The target was a BolA/IbaG family iron-sulfur metabolism protein from Pseudomonadota.

Target sequence: MIADEMQERLRELQPSRLEIIDESEGHRGHGGWREGGETHFRIVIASPQFAGLGRVAQHRLVHRTLGDIVPRIHALALELAES

Starting antibody Fv, numbered sequentially along each chain: VH: QVQLQESGPGLVKPSETLSLTCTVSGGSSSIRSSNWGWIRQPPGKGLEWIGSIDDSGKTSYNPSLKSRVTISVDTSKNQFSLKMNSMTAADTAVYYCARLFAAELADLDEVLDVWFDYWGQGTLVTVSS VL: QSALTQPPSVSGAPGQRVAISCTGSSADIGADNLVHWYQQLPRTAPKLLIYGDDQRFSGVPDRFSGSQSGTSASLVITGLQPEDEADYFCQSYDSDRGTVVFGTGTKVTVL

The predicted pose of the binder on its target:
């Protein structure tokens, strides 16, 4: 699953918070299960490596850390915090 | 693997309305699973963004074209469309549809960046009497 | 709508290195803007080459690289090959205005 690959990659940022949510359309299940094409992701992440970086630099760091995963999805929404 | 195909008339008379459709197929082909855009290129010239539509139906337009452009989605046909009013010879161009990647800051409800990862083949539209 | 400035053309022999600049005003390219690059082979649609200043899109050879400094970005092609003869466009996004801005385009000629 793409989310599992993202989690493995993002460990490099030593996050104090990490949540990866597949927000792709086509979810049919009940409760907290997610289905879909793995196209839209929301990532909540707090990392000490964000310290001293502006918003674009923090965003760039996450995108670079994800690397070749980014071409495999259609959209990425980040919630960035220091900690 | 996602495929985009433009369709519509190749010839439009001055002052009339251009109507183009982009059909999306292959890959994860649901129109609602992505963001989409229209870009044009006059012969021998550069690229000009026309506008975009996101997965919630919200549109954004090039300010220089905004007064005469409408972008819409037809989910039942897996298509999105461009309508451009009041065509002139200056609007002669190849018109491309494309899939748009959006990079967002979710906590601020802000689009930080966009780029176009897959493009249709393009369709030439000539504005002539 | 403003455009990002690129040289109209650059040329090189096979195996050589060429660089394409992309320059904007501070409103179009700045510390808060990333630059993306597209290749357009003759009579074809553009295709994404580089996104986020320096990330190669899927399937793009590593002889293509990108960078940004200040209000300028650069695409570099090393080991130039005949199939690299194409038009190259840079692109940025102005998040304050919600607008996409393309560069003027550069024709790369391979001798």
């Amino acid at each position: 699953m793409i989310a599992d690959e993202m989690q493995e990659r993002l460990r490099e940022l030593q996050p104090s918070r990490l949540e990866i949510i597949d927000e792709s359309e086509g979810h049919r299940g009940h409760g907290g299960w997610r289905e879909g094409g793995e196209t839209h992701f929301r990532i909540v992440i707090a990392s000490p490596q964000f310290a001293g970086l502006g918003r674009v630099a923090q965003h760039r760091l996450v995108h670079r850390t994800l690397g070749d995963i980014v071409p495999r999805i259609h959209a990425l929404a980040l919630e960035l915090a220091e900690s | 693997q996602v495929q985009l195909q433009e369709s519509g008339p190749g010839l439009v008379k001055p002052s009339e309305t251009l109507s183009l459709t982009c059909t999306v197929s292959g890959g994860s082909s649901s129109i609602r699973s992505s963001n989409w855009g229209w870009i044009r290129q006059p012969p021998g010239k550069g690229l000009e963004w026309i506008g975009s539509i996101d997965d919630s139906g919200k549109t954004s337009y090039n300010p220089s074209l905004k007064s005469r452009v409408t972008i819409s989605v037809d989910t039942s046909k897996n298509q999105f469309s461009l309508k451009m009013n009041s065509m002139t010879a200056a609007d002669t161009a190849v018109y491309y549809c494309a899939r748009l990647f959006a990079a967002e800051l979710a906590d601020l409800d802000e689009v930080l960046d966009v780029w176009f990862d897959y493009w249709g083949q393009g369709t030439l539209v000539t504005v002539s009497s | 709508q403003s455009a990002l400035t690129q040289p109209p053309s650059v040329s090189g022999a096979p195996g050589q290195r060429v660089a394409i600049s992309c320059t904007g005003s501070s409103a179009d390219i700045g510390a808060d803007n990333l630059v993306h690059w597209y290749q357009q082979l003759p009579r074809t649609a553009p295709k994404l080459l580089i996104y986020g200043d320096d990330q190669r899109f899927s399937g793009v050879p590593d002889r293509f690289s990108g960078s940004q400094s200040g209000t300028s970005a650069s695409l570099v092609i090393t080991g130039l090959q005949p199939e690299d003869e194409a038009d190259y466009f840079c692109q940025s996004y102005d998040s304050d205005r919600g607008t996409v801005v393309f560069g003027t385009g550069t024709k790369v000629t391979v001798l």

All structures and binding changes described here were computed, not measured.

## Mutant 1: heavy 33 and 101

Asparagine in place of heavy Ser33 and glycine in place of heavy Phe101 were predicted to destabilize the complex severely. Phe101, in CDR-H3, had nestled among target His63, Val70 and Ile73 through Leu76. Losing that ring was the likelier cause, but neither mutation was isolated and no reliable pose emerged.

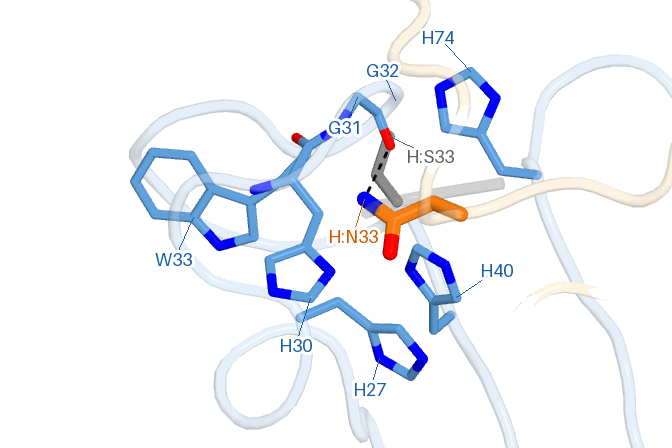
Asparagine (orange) in place of heavy Ser33 (gray), with target residues including His40 and His74 (blue). These views use one predicted model apiece and draw its polar contacts as dashes; the text follows the consensus of the predictions, so the two can differ.

## Mutant 2: heavy 102

Arginine in place of heavy Ala102 left predicted binding about the same. Both residues made a backbone hydrogen bond with target Leu76, which needs no particular side chain.

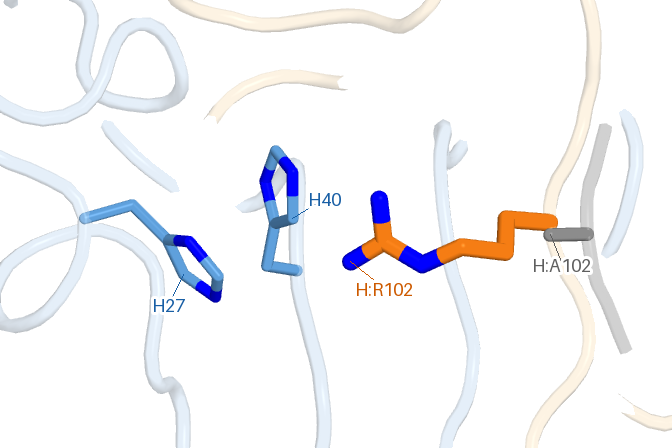
Arginine in place of heavy Ala102, with target His27 and His40.

## Mutant 3: heavy 33

With aspartate in place of heavy Ser33, computed binding hardly moved. This CDR-H1 position also worked through its backbone, keeping its hydrogen bonds to target His40 and His74.

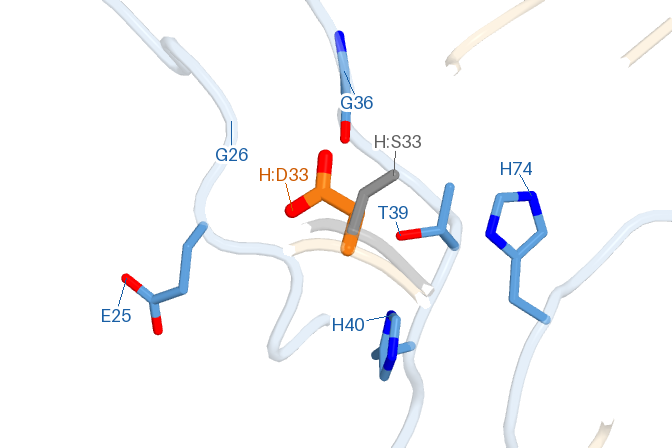
Aspartate in place of heavy Ser33, with target His40 and His74.

## Mutant 4: heavy 55 and 112

Histidine in place of heavy Asp55 and isoleucine in place of heavy Leu112 were predicted to stabilize the complex, and this became the best design so far. In CDR-H2, His55 rested against target His40, replacing a hydrogen bond. Ile112 touched target Val56 and His59 as leucine had. Heavy Trp115 gained contact with target His63, while heavy Glu110 lost its salt bridge to target Arg55. Neither mutation could be credited alone.

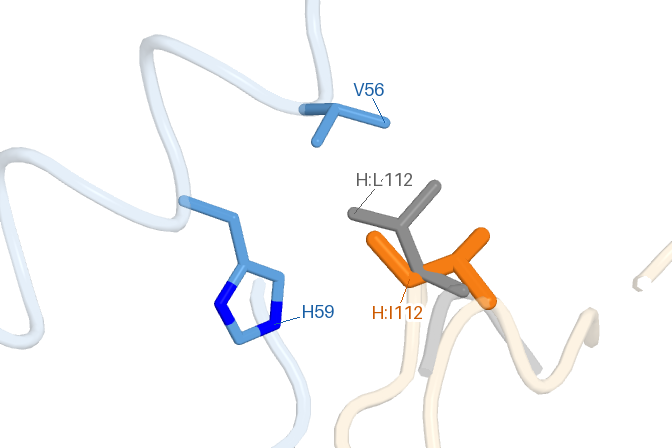
Isoleucine in place of heavy Leu112, with target Val56 and His59.

## Mutant 5: heavy 34 and 101

Asparagine in place of heavy Ser34, with serine in place of heavy Phe101, sent computed binding far down. Ser34 had hydrogen-bonded to target His74, and the mutant could not be placed with confidence. Removal of the aromatic ring was again suspect, though not tested alone.

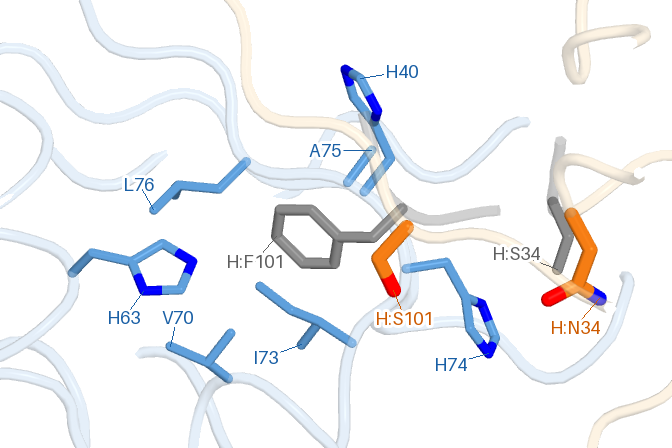
Serine in place of heavy Phe101 and asparagine in place of heavy Ser34, with target Val70, Ile73 and His74.

## Mutant 6: heavy 104

The mutant with serine in place of heavy Glu104 was predicted to bind more tightly and was carried forward. Backbone hydrogen bonds to target His59, Leu76 and Leu78 survived, while contact with target Ala77 and some packing elsewhere disappeared. These contacts did not explain the gain.

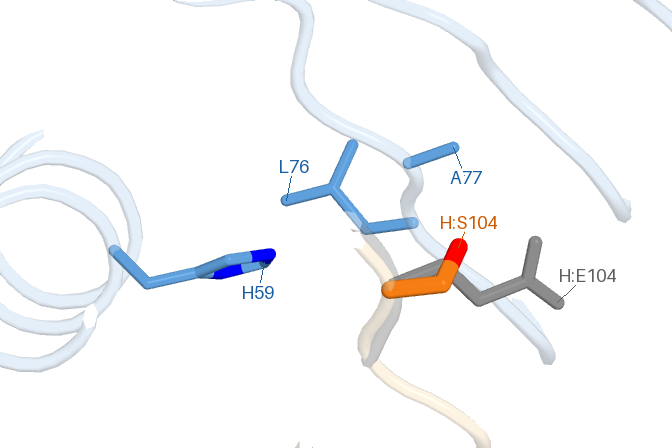
Serine in place of heavy Glu104, with target His59, Leu76 and Ala77.

## Mutant 7: heavy 102 and 105

Arginine in place of heavy Ala102 and aspartate in place of heavy Leu105 improved predicted binding, and both were kept. Leucine had only leaned against target Arg55, whereas aspartate added a salt bridge to it and a hydrogen bond to target His59. Arg102 retained alanine's backbone bonds and had been neutral in mutant 2, so the new charge pairing was the probable source of the gain.

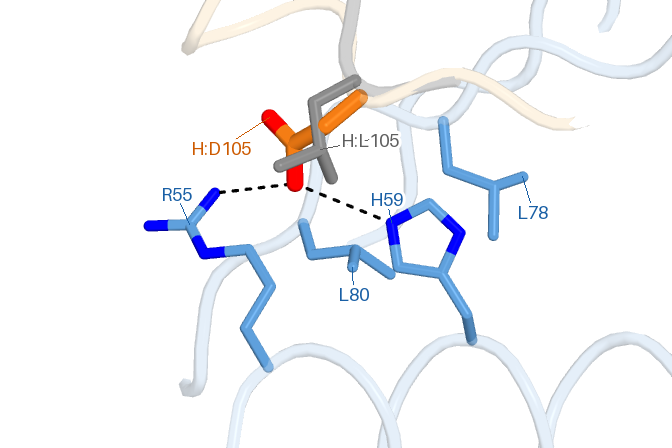
Aspartate in place of heavy Leu105, with target Arg55 and His59.

## Mutant 8: heavy 33

Aspartate in place of heavy Ser33 left predicted binding essentially unchanged from the best design so far. Backbone bonds to target Thr39 and His74 persisted, and a new contact with target Gly36 brought no evident benefit.

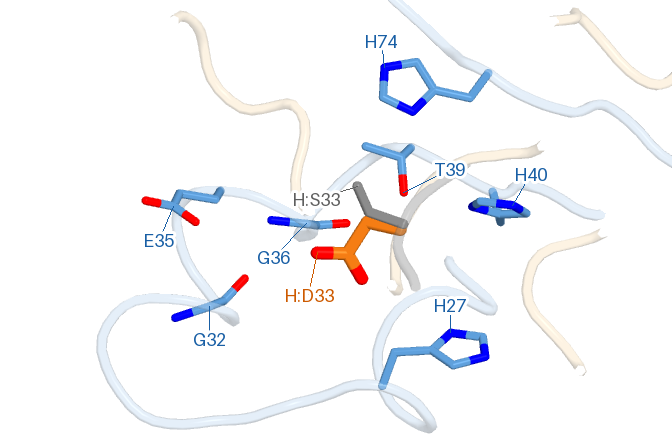
Aspartate in place of heavy Ser33, with target Gly36, Thr39 and His74.

## Mutant 9: heavy 32 and 33

Serine in place of heavy Arg32, with aspartate in place of heavy Ser33, was neither favored nor disfavored by the calculation. Arginine's salt bridge to target Glu25 vanished, while Asp33 added hydrogen bonds to target Gly26 and His40. Either the changes offset each other or none mattered much.

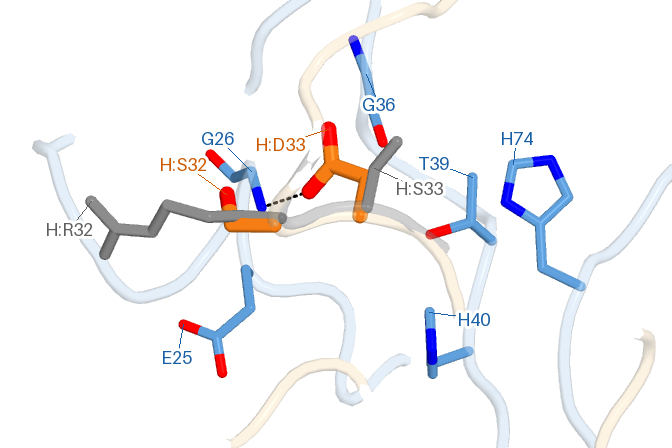
Serine in place of heavy Arg32 and aspartate in place of heavy Ser33, with target Glu25, Gly26 and His40.

## Mutant 10: heavy 34 and light 34

Tyrosine in place of heavy Ser34 and glutamate in place of light Leu34 reduced predicted binding. Tyrosine lay against target Thr39 and His74, but heavy positions 33, 34 and 99 all lost hydrogen bonds to His74, suggesting crowding. In CDR-L1, glutamate traded packing against target Val56 and Arg60 for salt bridges to target Arg60 and Arg64. Either mutation could have been responsible.

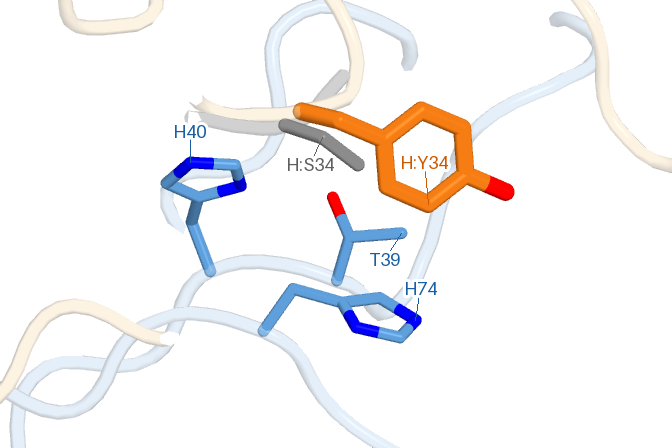
Tyrosine in place of heavy Ser34, with target Thr39, His40 and His74.

## Mutant 11: heavy 115

With glutamine in place of heavy Trp115, the antibody was predicted to bind more weakly. The CDR-H3 tryptophan had covered target Val70, which the smaller, polar glutamine only grazed. New light-chain hydrogen bonds to target Arg60 apparently did not repay the lost hydrophobic contact.

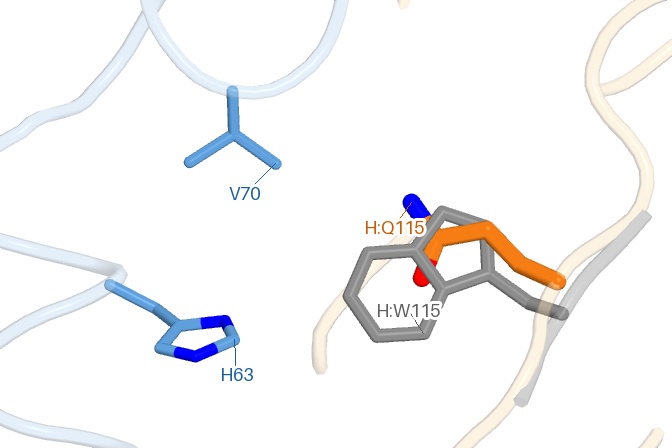
Glutamine in place of heavy Trp115, with target His63 and Val70.

## Mutant 12: heavy 35 and light 34

Aspartate in place of both heavy Asn35 and light Leu34 was disfavored by the calculation. Heavy Asn35 had only brushed the target, and its replacement made no lasting contact, while heavy His55 lost its hold on target His40. Light Asp34 formed a salt bridge to target Arg60 but left target Val56. As in mutant 10, charge may have been a poor substitute for leucine's packing, though the heavy mutation confounded this.

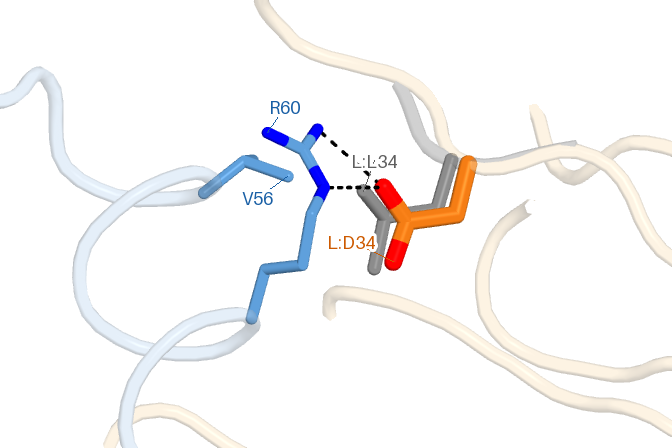
Aspartate in place of light Leu34, with target Val56 and Arg60.

## Mutant 13: heavy 104

Glycine in place of heavy Ser104 was predicted to destabilize the complex. The backbone bonds to target Leu76 and Leu78 remained, so the contacts offered no explanation. Serine may have been a compromise, avoiding glutamate's bulk and charge without glycine's flexibility.

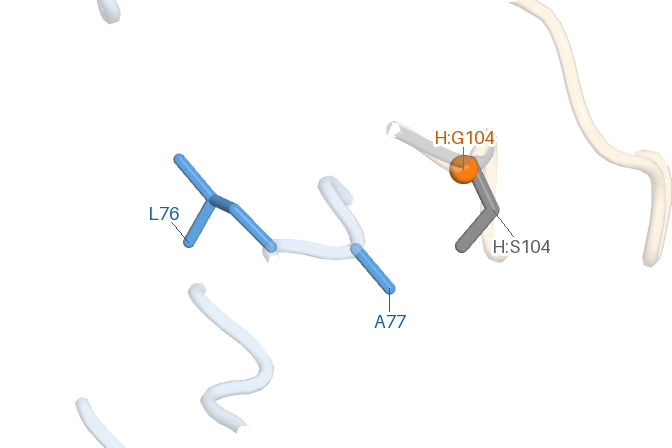
Glycine in place of heavy Ser104, with target Leu76 and Ala77.

## Mutant 14: heavy 32

With serine in place of heavy Arg32, computed binding stayed about level. The salt bridge to target Glu25 was lost and nothing replaced it, implying that it had contributed little.

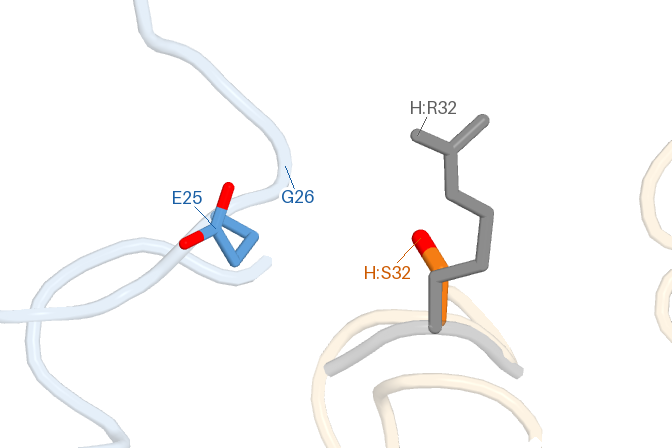
Serine in place of heavy Arg32, with target Glu25 and Gly26.

## Mutant 15: heavy 32 and 115

Serine in place of heavy Arg32, combined with glutamine in place of heavy Trp115, lowered computed binding. Contact with target Glu25 disappeared and that with target Val70 faded. Mutants 11 and 14 pointed to the missing tryptophan as the cause.

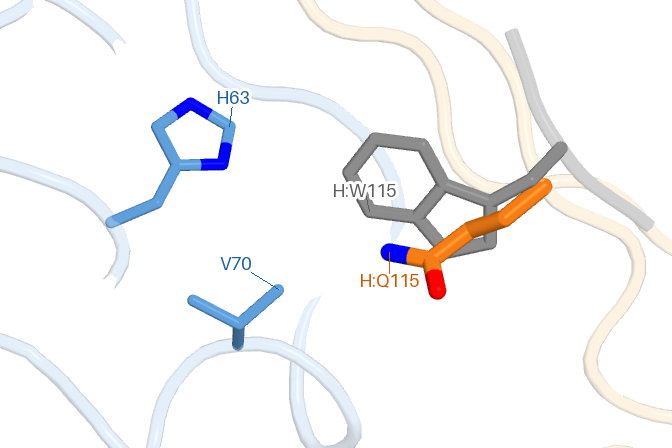
Glutamine in place of heavy Trp115, with target His63 and Val70.

## Mutant 16: heavy 112 and light 51

Valine in place of heavy Ile112 and asparagine in place of light Tyr51 greatly reduced predicted binding. The framework tyrosine had lain against target Val70 and Pro71 and hydrogen-bonded to the backbone of target Gly67. Asparagine kept none of this, and the shorter valine scarcely reached target His59. Heavy Asp105 and Asp107 also lost their salt bridges to target Arg55, although heavy Glu110 regained one. Both shortened side chains may have contributed.

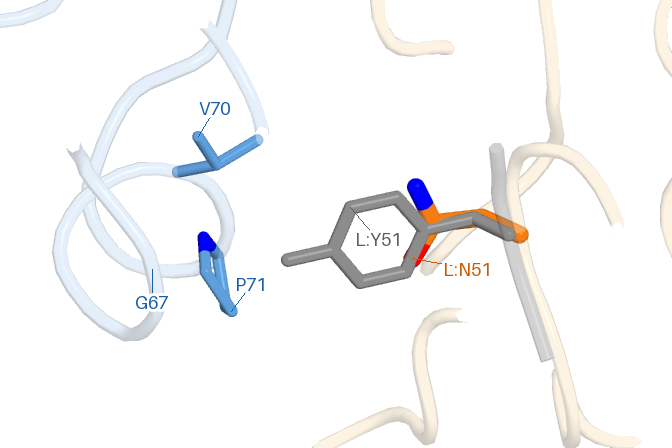
Asparagine in place of light Tyr51, with target Gly67, Val70 and Pro71.

## The final design and what the predictions favored

Mutant 7 was the best overall and was predicted to bind far more tightly than the start. Its heavy chain carried the new residues His55, Arg102, Ser104, Asp105 and Ile112.

Final sequence: VH: QVQLQESGPGLVKPSETLSLTCTVSGGSSSIRSSNWGWIRQPPGKGLEWIGSIDHSGKTSYNPSLKSRVTISVDTSKNQFSLKMNSMTAADTAVYYCARLFRASDADLDEVIDVWFDYWGQGTLVTVSS VL: QSALTQPPSVSGAPGQRVAISCTGSSADIGADNLVHWYQQLPRTAPKLLIYGDDQRFSGVPDRFSGSQSGTSASLVITGLQPEDEADYFCQSYDSDRGTVVFGTGTKVTVL

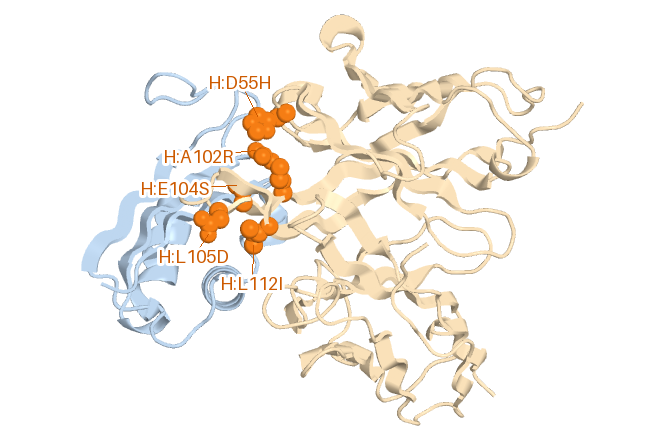
The final complex, with the target pale blue, the antibody pale orange and the mutated side chains as orange spheres.

The predictions favored a CDR-H3 whose backbone, at heavy 102, 104 and 106, paired with the target strand at Leu76 and Leu78. Serine suited heavy 104, and an acid at heavy 105 appeared to suit target Arg55 and His59. Histidine at heavy 55 and isoleucine at heavy 112 were favored as a pair. The hydrophobic patch around target Val70 seemed to want aromatic rings at heavy 101, heavy 115 and light 51, although only heavy 115 was tested alone.

Heavy 32, 33 and 102 tolerated the substitutions tried. The calculations argued against glycine at heavy 104 and against shrinking those aromatic residues. Less certainly, they favored a small hydrogen-bonding residue at heavy 34 beside target His74, and leucine over an acid at light 34 beside target Val56.